The target was a lysozyme from Bacteroidota, possibly a single domain of the protein, with the sequence: MKTSQKGINLILSFEGFSSKPYLDSAKIPTIGYGNTYYPGGKKVTMTDPAISKEKGAELFSSVLPTYEKIVYNKIKVGLTQNQFDALVSHTYNTGGSDGLFSLVNKKAGESEIRNWFTTKYITAGGKTLNGLIRRRKAEADMFFSK

The starting binder was a 119-residue nanobody with the sequence: EVQLVESGGGLVQPGGSLTLSCAASGFTFSSFNMAWYRQAPGKKRELVAGISTDGSAVYMDSVKGRFTISRDNAKNSVYLQMNSLRAEDTAVYYCAALRTGRRDDVDYWGQGTLVTVSS

Folding the sequences together gives this model.
Amino acid sequence: MKTSQKGINLILSFEGFSSKPYLDSAKIPTIGYGNTYYPGGKKVTMTDPAISKEKGAELFSSVLPTYEKIVYNKIKVGLTQNQFDALVSHTYNTGGSDGLFSLVNKKAGESEIRNWFTTKYITAGGKTLNGLIRRRKAEADMFFSK
Amino acid sequence: EVQLVESGGGLVQPGGSLTLSCAASGFTFSSFNMAWYRQAPGKKRELVAGISTDGSAVYMDSVKGRFTISRDNAKNSVYLQMNSLRAEDTAVYYCAALRTGRRDDVDYWGQGTLVTVSS
Repeated sequence: MKTSQKGINLILSFEGFSSKPYLDSAKIPTIGYGNTYYPGGKKVTMTDPAISKEKGAELFSSVLPTYEKIVYNKIKVGLTQNQFDALVSHTYNTGGSDGLFSLVNKKAGESEIRNWFTTKYITAGGKTLNGLIRRRKAEADMFFSK
Repeated sequence: EVQLVESGGGLVQPGGSLTLSCAASGFTFSSFNMAWYRQAPGKKRELVAGISTDGSAVYMDSVKGRFTISRDNAKNSVYLQMNSLRAEDTAVYYCAALRTGRRDDVDYWGQGTLVTVSS
């Protein structure tokens, strides 16, 4: 199963875009919606030319299979497209949550899964961030959308 | 959930060497850039070295040529080899994880391991 355009748009709505290369917090050269390498494995350098938003979205899409594979390998039940997209979005942003995957695998109720989305993985650097709370709510809403 | 556990800190004489280790769990380690930060008494926490998901390393000028960052994705671990240690390297060293695709700060911090360089 592949992430739908709706799922891609959800993820990108929460990511910043840079047309030019920049250094992330660990001083790693980064471009677009957060790529540190191009398709084929070439690393981003600080002298690389600027890219359009369209090219940035293409680069972003090239890394999605990594996160789709995590969801595919961890989820043992059938998923709707919206559920898959939501889990890919969550996995992309958090690195994957065995707790969330376990709830999905045991077919936990809607209130329990929503509670996980909205109360876990809402901090960065030890601080609760309102942006992460909004992001988790959007992911939960997608998971339960028709 | 997420844990980053540092080890390998201790007391060492100037010119000595130490290897710091950080064991990661609770997330997909191979999807994160990793870094070592340090905080000396009375100072702000500062980046020491970073390593991308593919193993490309970046070093601050103060440690370049003396420190080496590495990662082992099979063991979910990141390392900092510290050679030619100086008194100014005395600090608490923190393992940090940064997911790719973010422009924000560090996502996950370890508890820290103390390195003391003194005679």

Residues are numbered sequentially along each chain, not by an antibody convention. The site included a strand-and-loop segment of the target from Y22 to I28, the helical residues Y67 and I70, the stretch from Y92 to G95, and a loop carrying Y121 and G125. In the starting complex, all three binder CDRs and part of the framework met the first of these segments, while CDR1 and CDR3 also reached the region around target T94.

All structures and binding outcomes were computed, and none was checked by experiment. Each candidate was made from the best design so far, called the template, and compared with it.

T53S was predicted to come out level with the template if tested. In CDR2, binder T53 grazed target Y37, and the serine made a similarly marginal contact with target T36. The hydrogen bond from binder R99 to the backbone of target N93 was lost without evident cost. The threonine methyl group appeared to contribute little, and the template was kept.

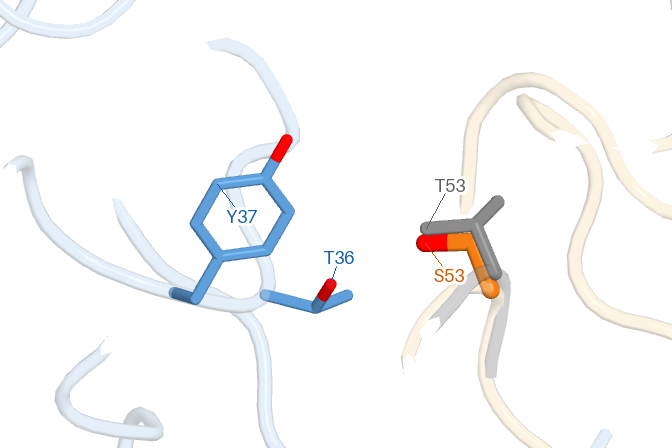
T53S is shown beside target T36 and Y37, with the old side chain in gray, the new one in orange and target residues in blue. Each close-up shows one of several predicted models, with close polar atoms joined by dashes; some don't hold up in repeat predictions, and the text doesn't count them.

The binder with R103Y was expected to bind less avidly than the template. Binder R103, in CDR3, had rested against target G16 and Y22, whereas the tyrosine variant could not be placed reliably. A long, flexible, charged side chain may have suited this surface better than a rigid ring, and arginine was retained.

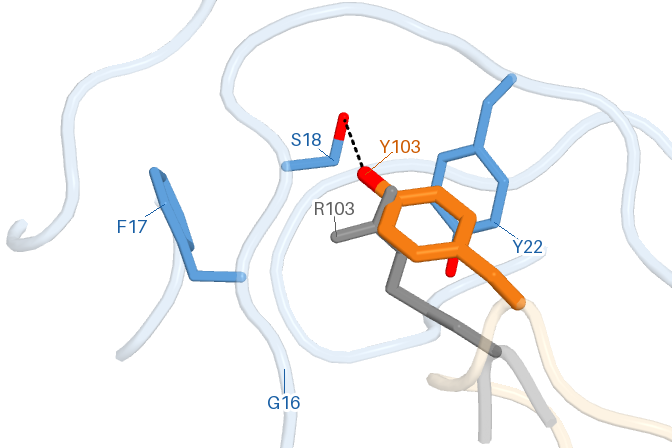
R103Y is shown with target G16, F17, S18 and Y22.

A35S was judged a predicted loss for binding. Binder A35, in CDR1, lay just within reach of target A26, and the serine variant gave no dependable model of the complex. One possible explanation was that a hydroxyl group was poorly accommodated beside the target's nonpolar methyl group. The mutation was dropped.

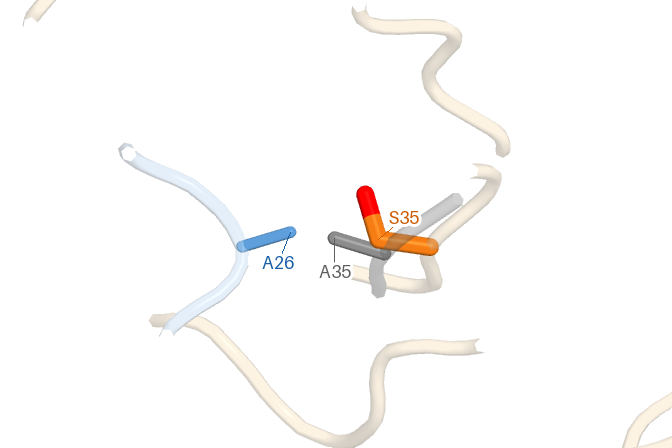
A35S is shown next to target A26.

Following L98V, the modelled complex showed improved binding. In CDR3, binder L98 had contacted target S25 and A26, and valine kept both while adding target D24. Binder A35 settled against target A26, and the backbone of binder G101 gained a hydrogen bond to target Y22. In exchange, binder S31 and S56 lost their packing against target Y67 and K43, respectively, and binder R99 lost its bond to the target N93 backbone. The shorter side chain may have let this particular template sit closer to the target's S25 loop. The candidate became the template.

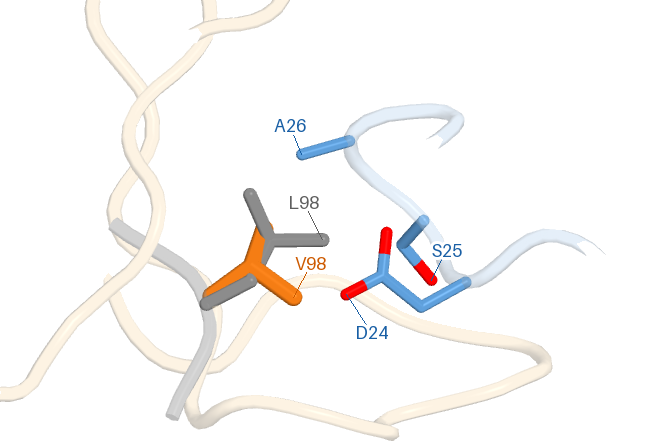
L98V is shown with target D24, S25 and A26.

Relative to the new template, R102Y made the predicted interaction weaker. Binder R102, in CDR3, had no persistent partner on the target, while the tyrosine lay against target G16, F17, S18 and Y22 and formed a backbone hydrogen bond to Y22. These added contacts did not explain the result, and they illustrated that a larger footprint need not be a better one. R102 was kept.

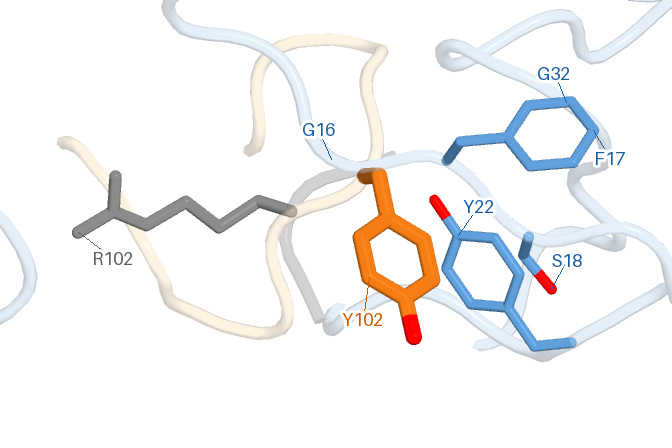
R102Y is shown with target G16, F17, S18 and Y22, with the old binder superimposed on the new pose.

If tested, V58L was expected to fall far behind the template. Binder V58, in CDR2, packed against target K27, and the position of the leucine variant was uncertain. Leucine is also hydrophobic but is longer and branches farther from the backbone, so the result suggested a requirement for shape. Valine stayed.

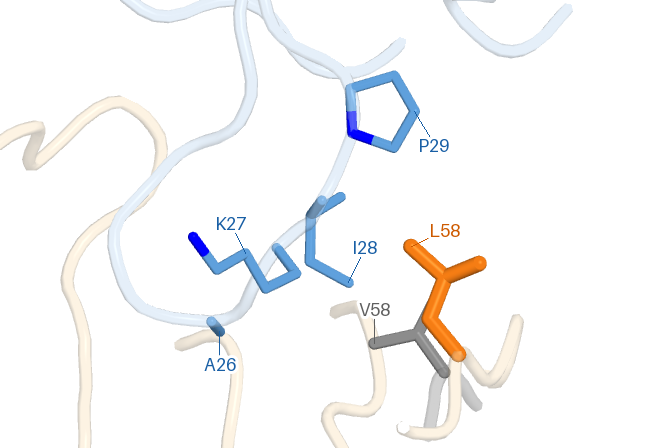
V58L is shown with target A26, K27, I28 and P29.

The binder with T100P was predicted to bind far more avidly than the template. Threonine and proline at this CDR3 position both made only glancing contact with target D24, G34 and T36, so new contacts did not account for the gain. Because the proline ring restricts backbone rotation, it may have held CDR3 in a shape suited to the site and reduced the cost of ordering the loop. T100P was carried forward alongside L98V.

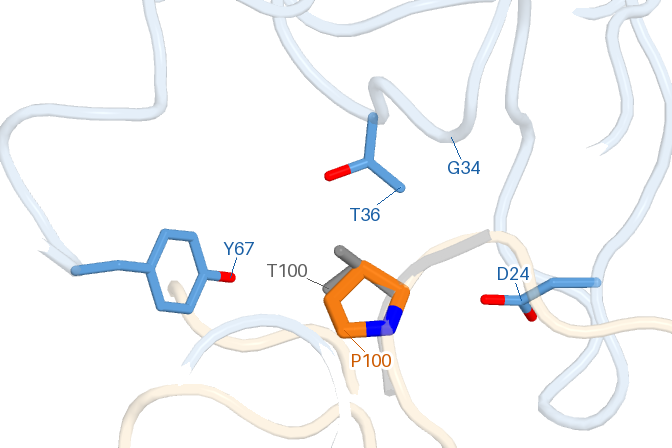
T100P is shown with target D24, G34, T36 and Y67.

G101H amounted to a large loss in computed binding. In the template, the backbone of this CDR3 glycine hydrogen-bonded to target Y22 and D24, whereas histidine lay against target E15 instead. Binder R102 also lost its backbone bonds to target S25, and binder F27 lost its packing against target G95. Glycine probably allowed a close approach or a turn that a bulky residue could not, and it was retained.

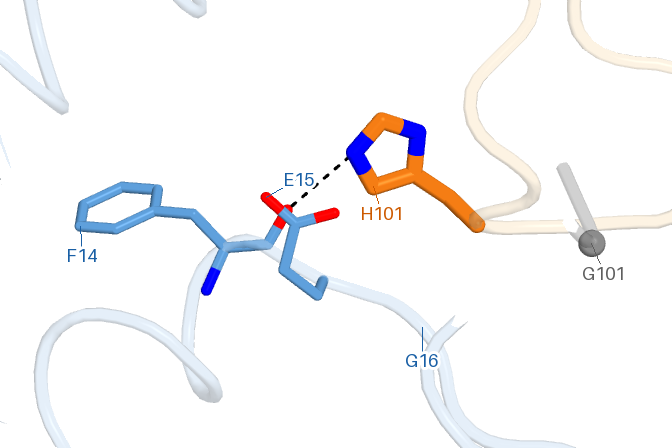
G101H is shown with target F14, E15 and G16, with the old binder overlaid on the new pose.

Following I51W, the modelled complex showed severely impaired binding. Binder I51, in CDR2, only brushed target I28, and tryptophan made no lasting target contact, although binder D54 gained packing against target K43. These small interface changes left the size of the loss unexplained. The large indole may have disturbed the nanobody's own packing beneath CDR2. The template was unchanged.

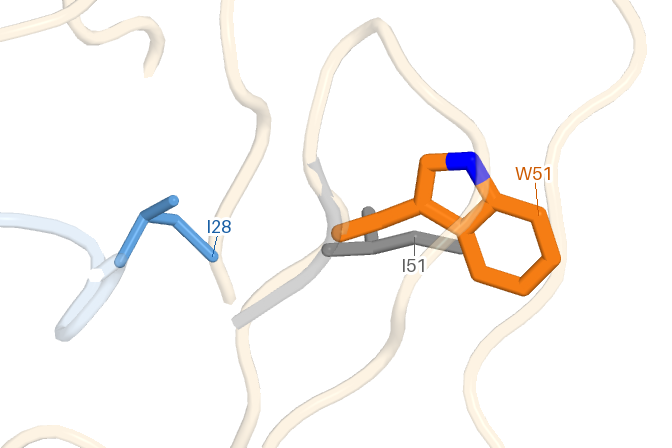
I51W is shown near target I28.

Compared with the template, P100I made the predicted interaction much weaker. Proline's light contacts with target D24, G34 and T36 gave way to equally light ones with target G34, T36, Y67 and Y92. The flanking CDR3 residues lost more: binder R99 no longer packed against target Y92, binder G101 lost its bond to target D24, and binder R102 lost its backbone-to-backbone bond with target S25. With both threonine and isoleucine faring much worse, a role for proline in shaping the loop became more plausible. P100 was kept.

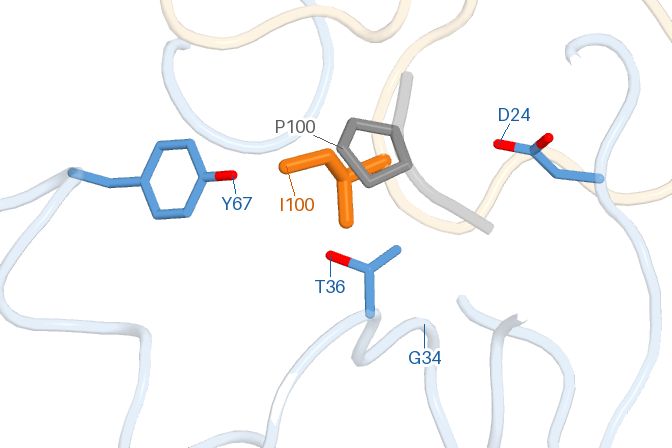
P100I is shown with target D24, G34, T36 and Y67.

R99Q was predicted to trail the template in a binding test. In this template, binder R99 of CDR3 formed a salt bridge with target E15 and packed against target Y92 and N93, despite lying near the like-charged target R135. Glutamine replaced these contacts with a hydrogen bond to the target Y92 backbone. Losing the charge pair and packing apparently outweighed any relief from repulsion, and the mutation was not adopted.

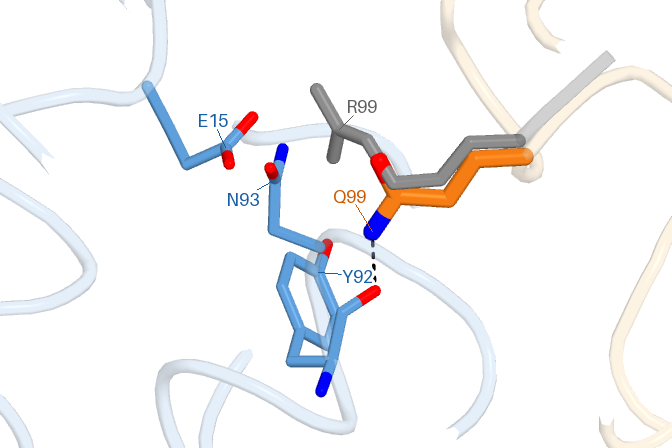
R99Q is shown with target E15, Y92 and N93.

The binder carrying R103I was expected to hold the target less avidly than the template did. Both side chains packed against target Y22, so the contacts offered no clear reason. As tyrosine had also fared worse at this CDR3 position, the charge or flexibility of arginine may have mattered more than nonpolar surface. R103 again remained.

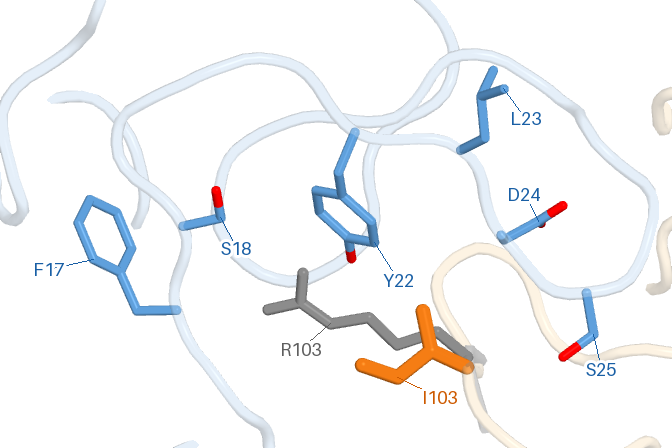
R103I is shown with target F17, S18 and Y22 through S25.

R99W was assessed as a large predicted loss for binding. Tryptophan lay against target Y67, Y92 and G95 but gave up arginine's salt bridge to target E15 and its contact with target N93. Elsewhere, binder V2 and F27 lost their packing against target Y121 and G95, respectively, and binder Y108 lost its hydrogen bond to the target T94 backbone. The bulky ring seemed to unsettle nearby contacts as well as removing the charge, which could explain a larger penalty than for glutamine. The candidate was set aside.

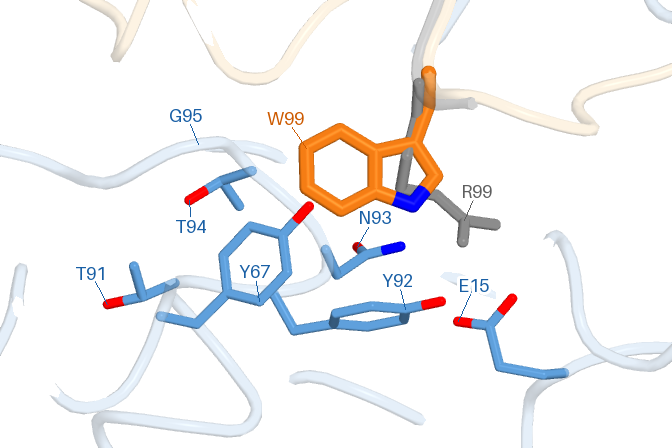
R99W is shown with target E15, Y67 and T91 through G95.

After N33D, computed binding was greatly impaired. Binder N33, in CDR1, had hydrogen-bonded to target D24 and packed against target I28, and no reliable arrangement emerged for the aspartate variant. Aspartate has nearly the same shape as asparagine but replaces its hydrogen-bond donor with a negatively charged oxygen, which would probably repel target D24. Asparagine was retained.

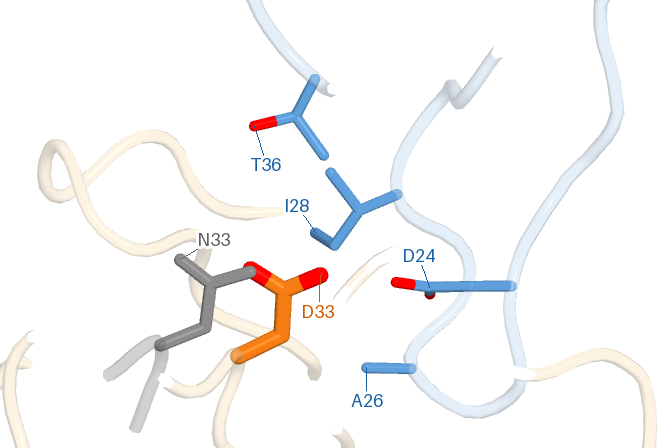
N33D is shown with target D24, A26, I28 and T36.

Relative to the template, S31V made the predicted interaction stronger. Binder S31, in CDR1, only skimmed target Y67 and G95, whereas valine packed against Y67, restoring a contact that had loosened with L98V. A small, branched hydrocarbon was likely a better partner for the aromatic ring than a hydroxyl group. S31V joined L98V and T100P in the template.

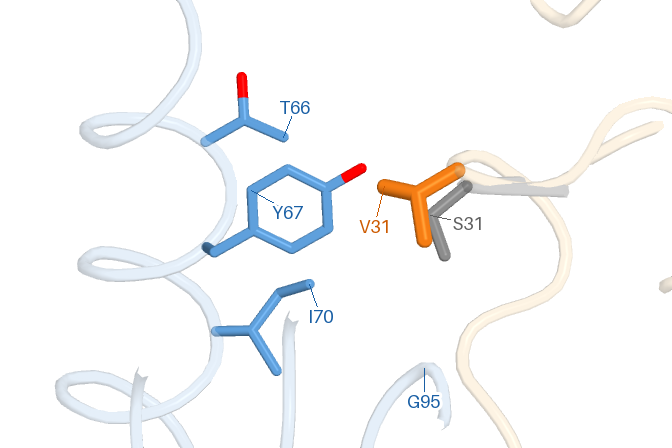
S31V is shown with target T66, Y67, I70 and G95.

The reversion V98L was expected to finish about level with the template if tested. Valine now contacted target S25 and A26, and it was leucine that also reached target D24. Binder M60 gained packing against target K27, while binder N33, A35 and R99 lost theirs against target I28, A26 and Y92, respectively. The earlier advantage of valine thus appeared to depend on context, as it was no longer evident with P100 and V31 present. The template kept V98.

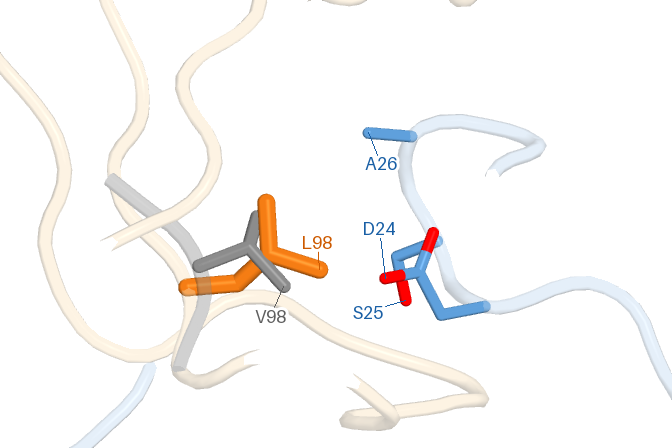
V98L is shown with target D24, S25 and A26.

The binder with F32T was predicted to bind much less avidly than the template. The ring of binder F32, in CDR1, had covered target T94 and G95, but threonine scarcely reached G95. Binder G101 lost its bond to target D24, and a backbone-to-backbone bond gained between binder V106 and target G125 did not compensate. Glycine leaves the target backbone exposed here, which probably favored a broad, flat side chain. F32 stayed.

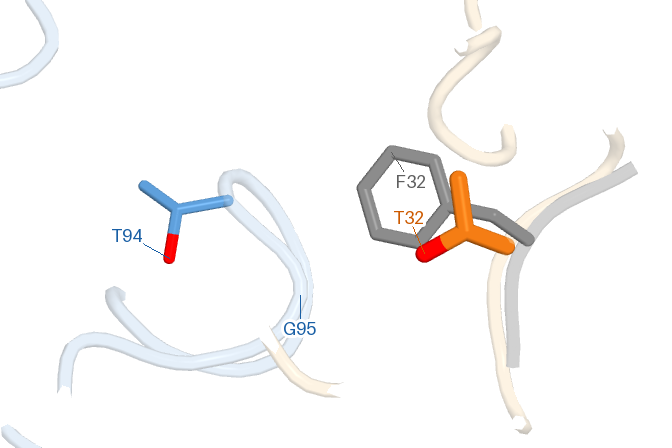
F32T is shown with target T94 and G95.

R99H represented a loss in predicted binding. Histidine kept the packing against target Y92 but lacked the salt bridge to target E15 and the contact with target N93, and binder G101 lost its bond to target D24. Being shorter and mostly uncharged at neutral pH, histidine presumably could not supply the charge pairing that glutamine and tryptophan had also lacked. The template was retained.

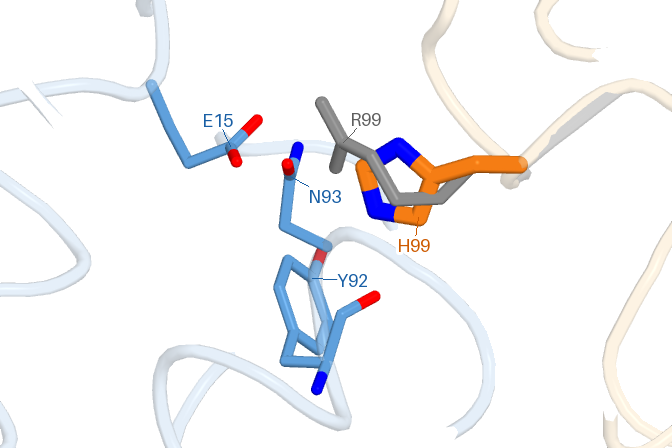
R99H is shown with target E15, Y92 and N93.

The best design overall was S31V/L98V/T100P, which had a confidently modelled interface and was predicted to bind far better than the starting nanobody. Its sequence was: EVQLVESGGGLVQPGGSLTLSCAASGFTFSVFNMAWYRQAPGKKRELVAGISTDGSAVYMDSVKGRFTISRDNAKNSVYLQMNSLRAEDTAVYYCAAVRPGRRDDVDYWGQGTLVTVSS

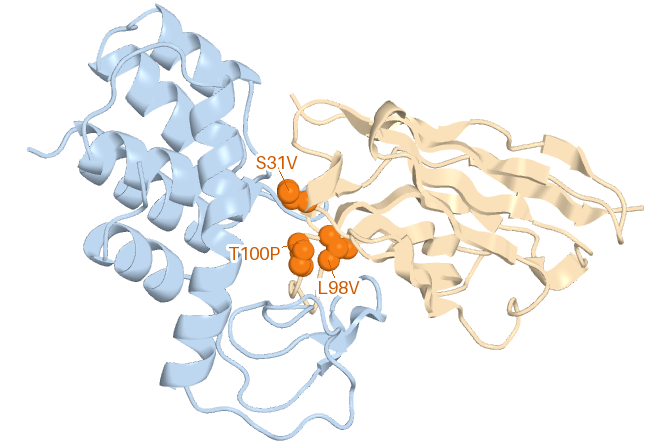
The whole final complex is shown with the target in pale blue, the binder in pale orange and the side chains of S31V/L98V/T100P as orange spheres.

Taken together, the predictions favored a binder whose CDR3 backbone hydrogen-bonded to target Y22, D24 and S25, with proline at binder position 100 and glycine at 101 apparently supporting the required shape. They favored arginine at binder position 99, paired with target E15, and at 103, beside target Y22. Binder position 98 accepted either valine or leucine once the other mutations were present. In CDR1, the preferred residues were a small hydrophobic valine at 31 against target Y67, an aromatic ring at 32 over target T94 and G95, a neutral hydrogen-bond donor at 33 facing target D24, and alanine at 35 beside target A26. In CDR2, compact valine at 58 suited target K27, while position 53 tolerated serine or threonine.

The predictions disfavored a negative charge facing target D24, a hydroxyl at binder position 35, added bulk at binder positions 51, 58 or 101, and loss of the binder's F32 or P100 ring. Every tested replacement of the binder's CDR3 arginines also lowered predicted binding, even where the new side chain touched more of the target.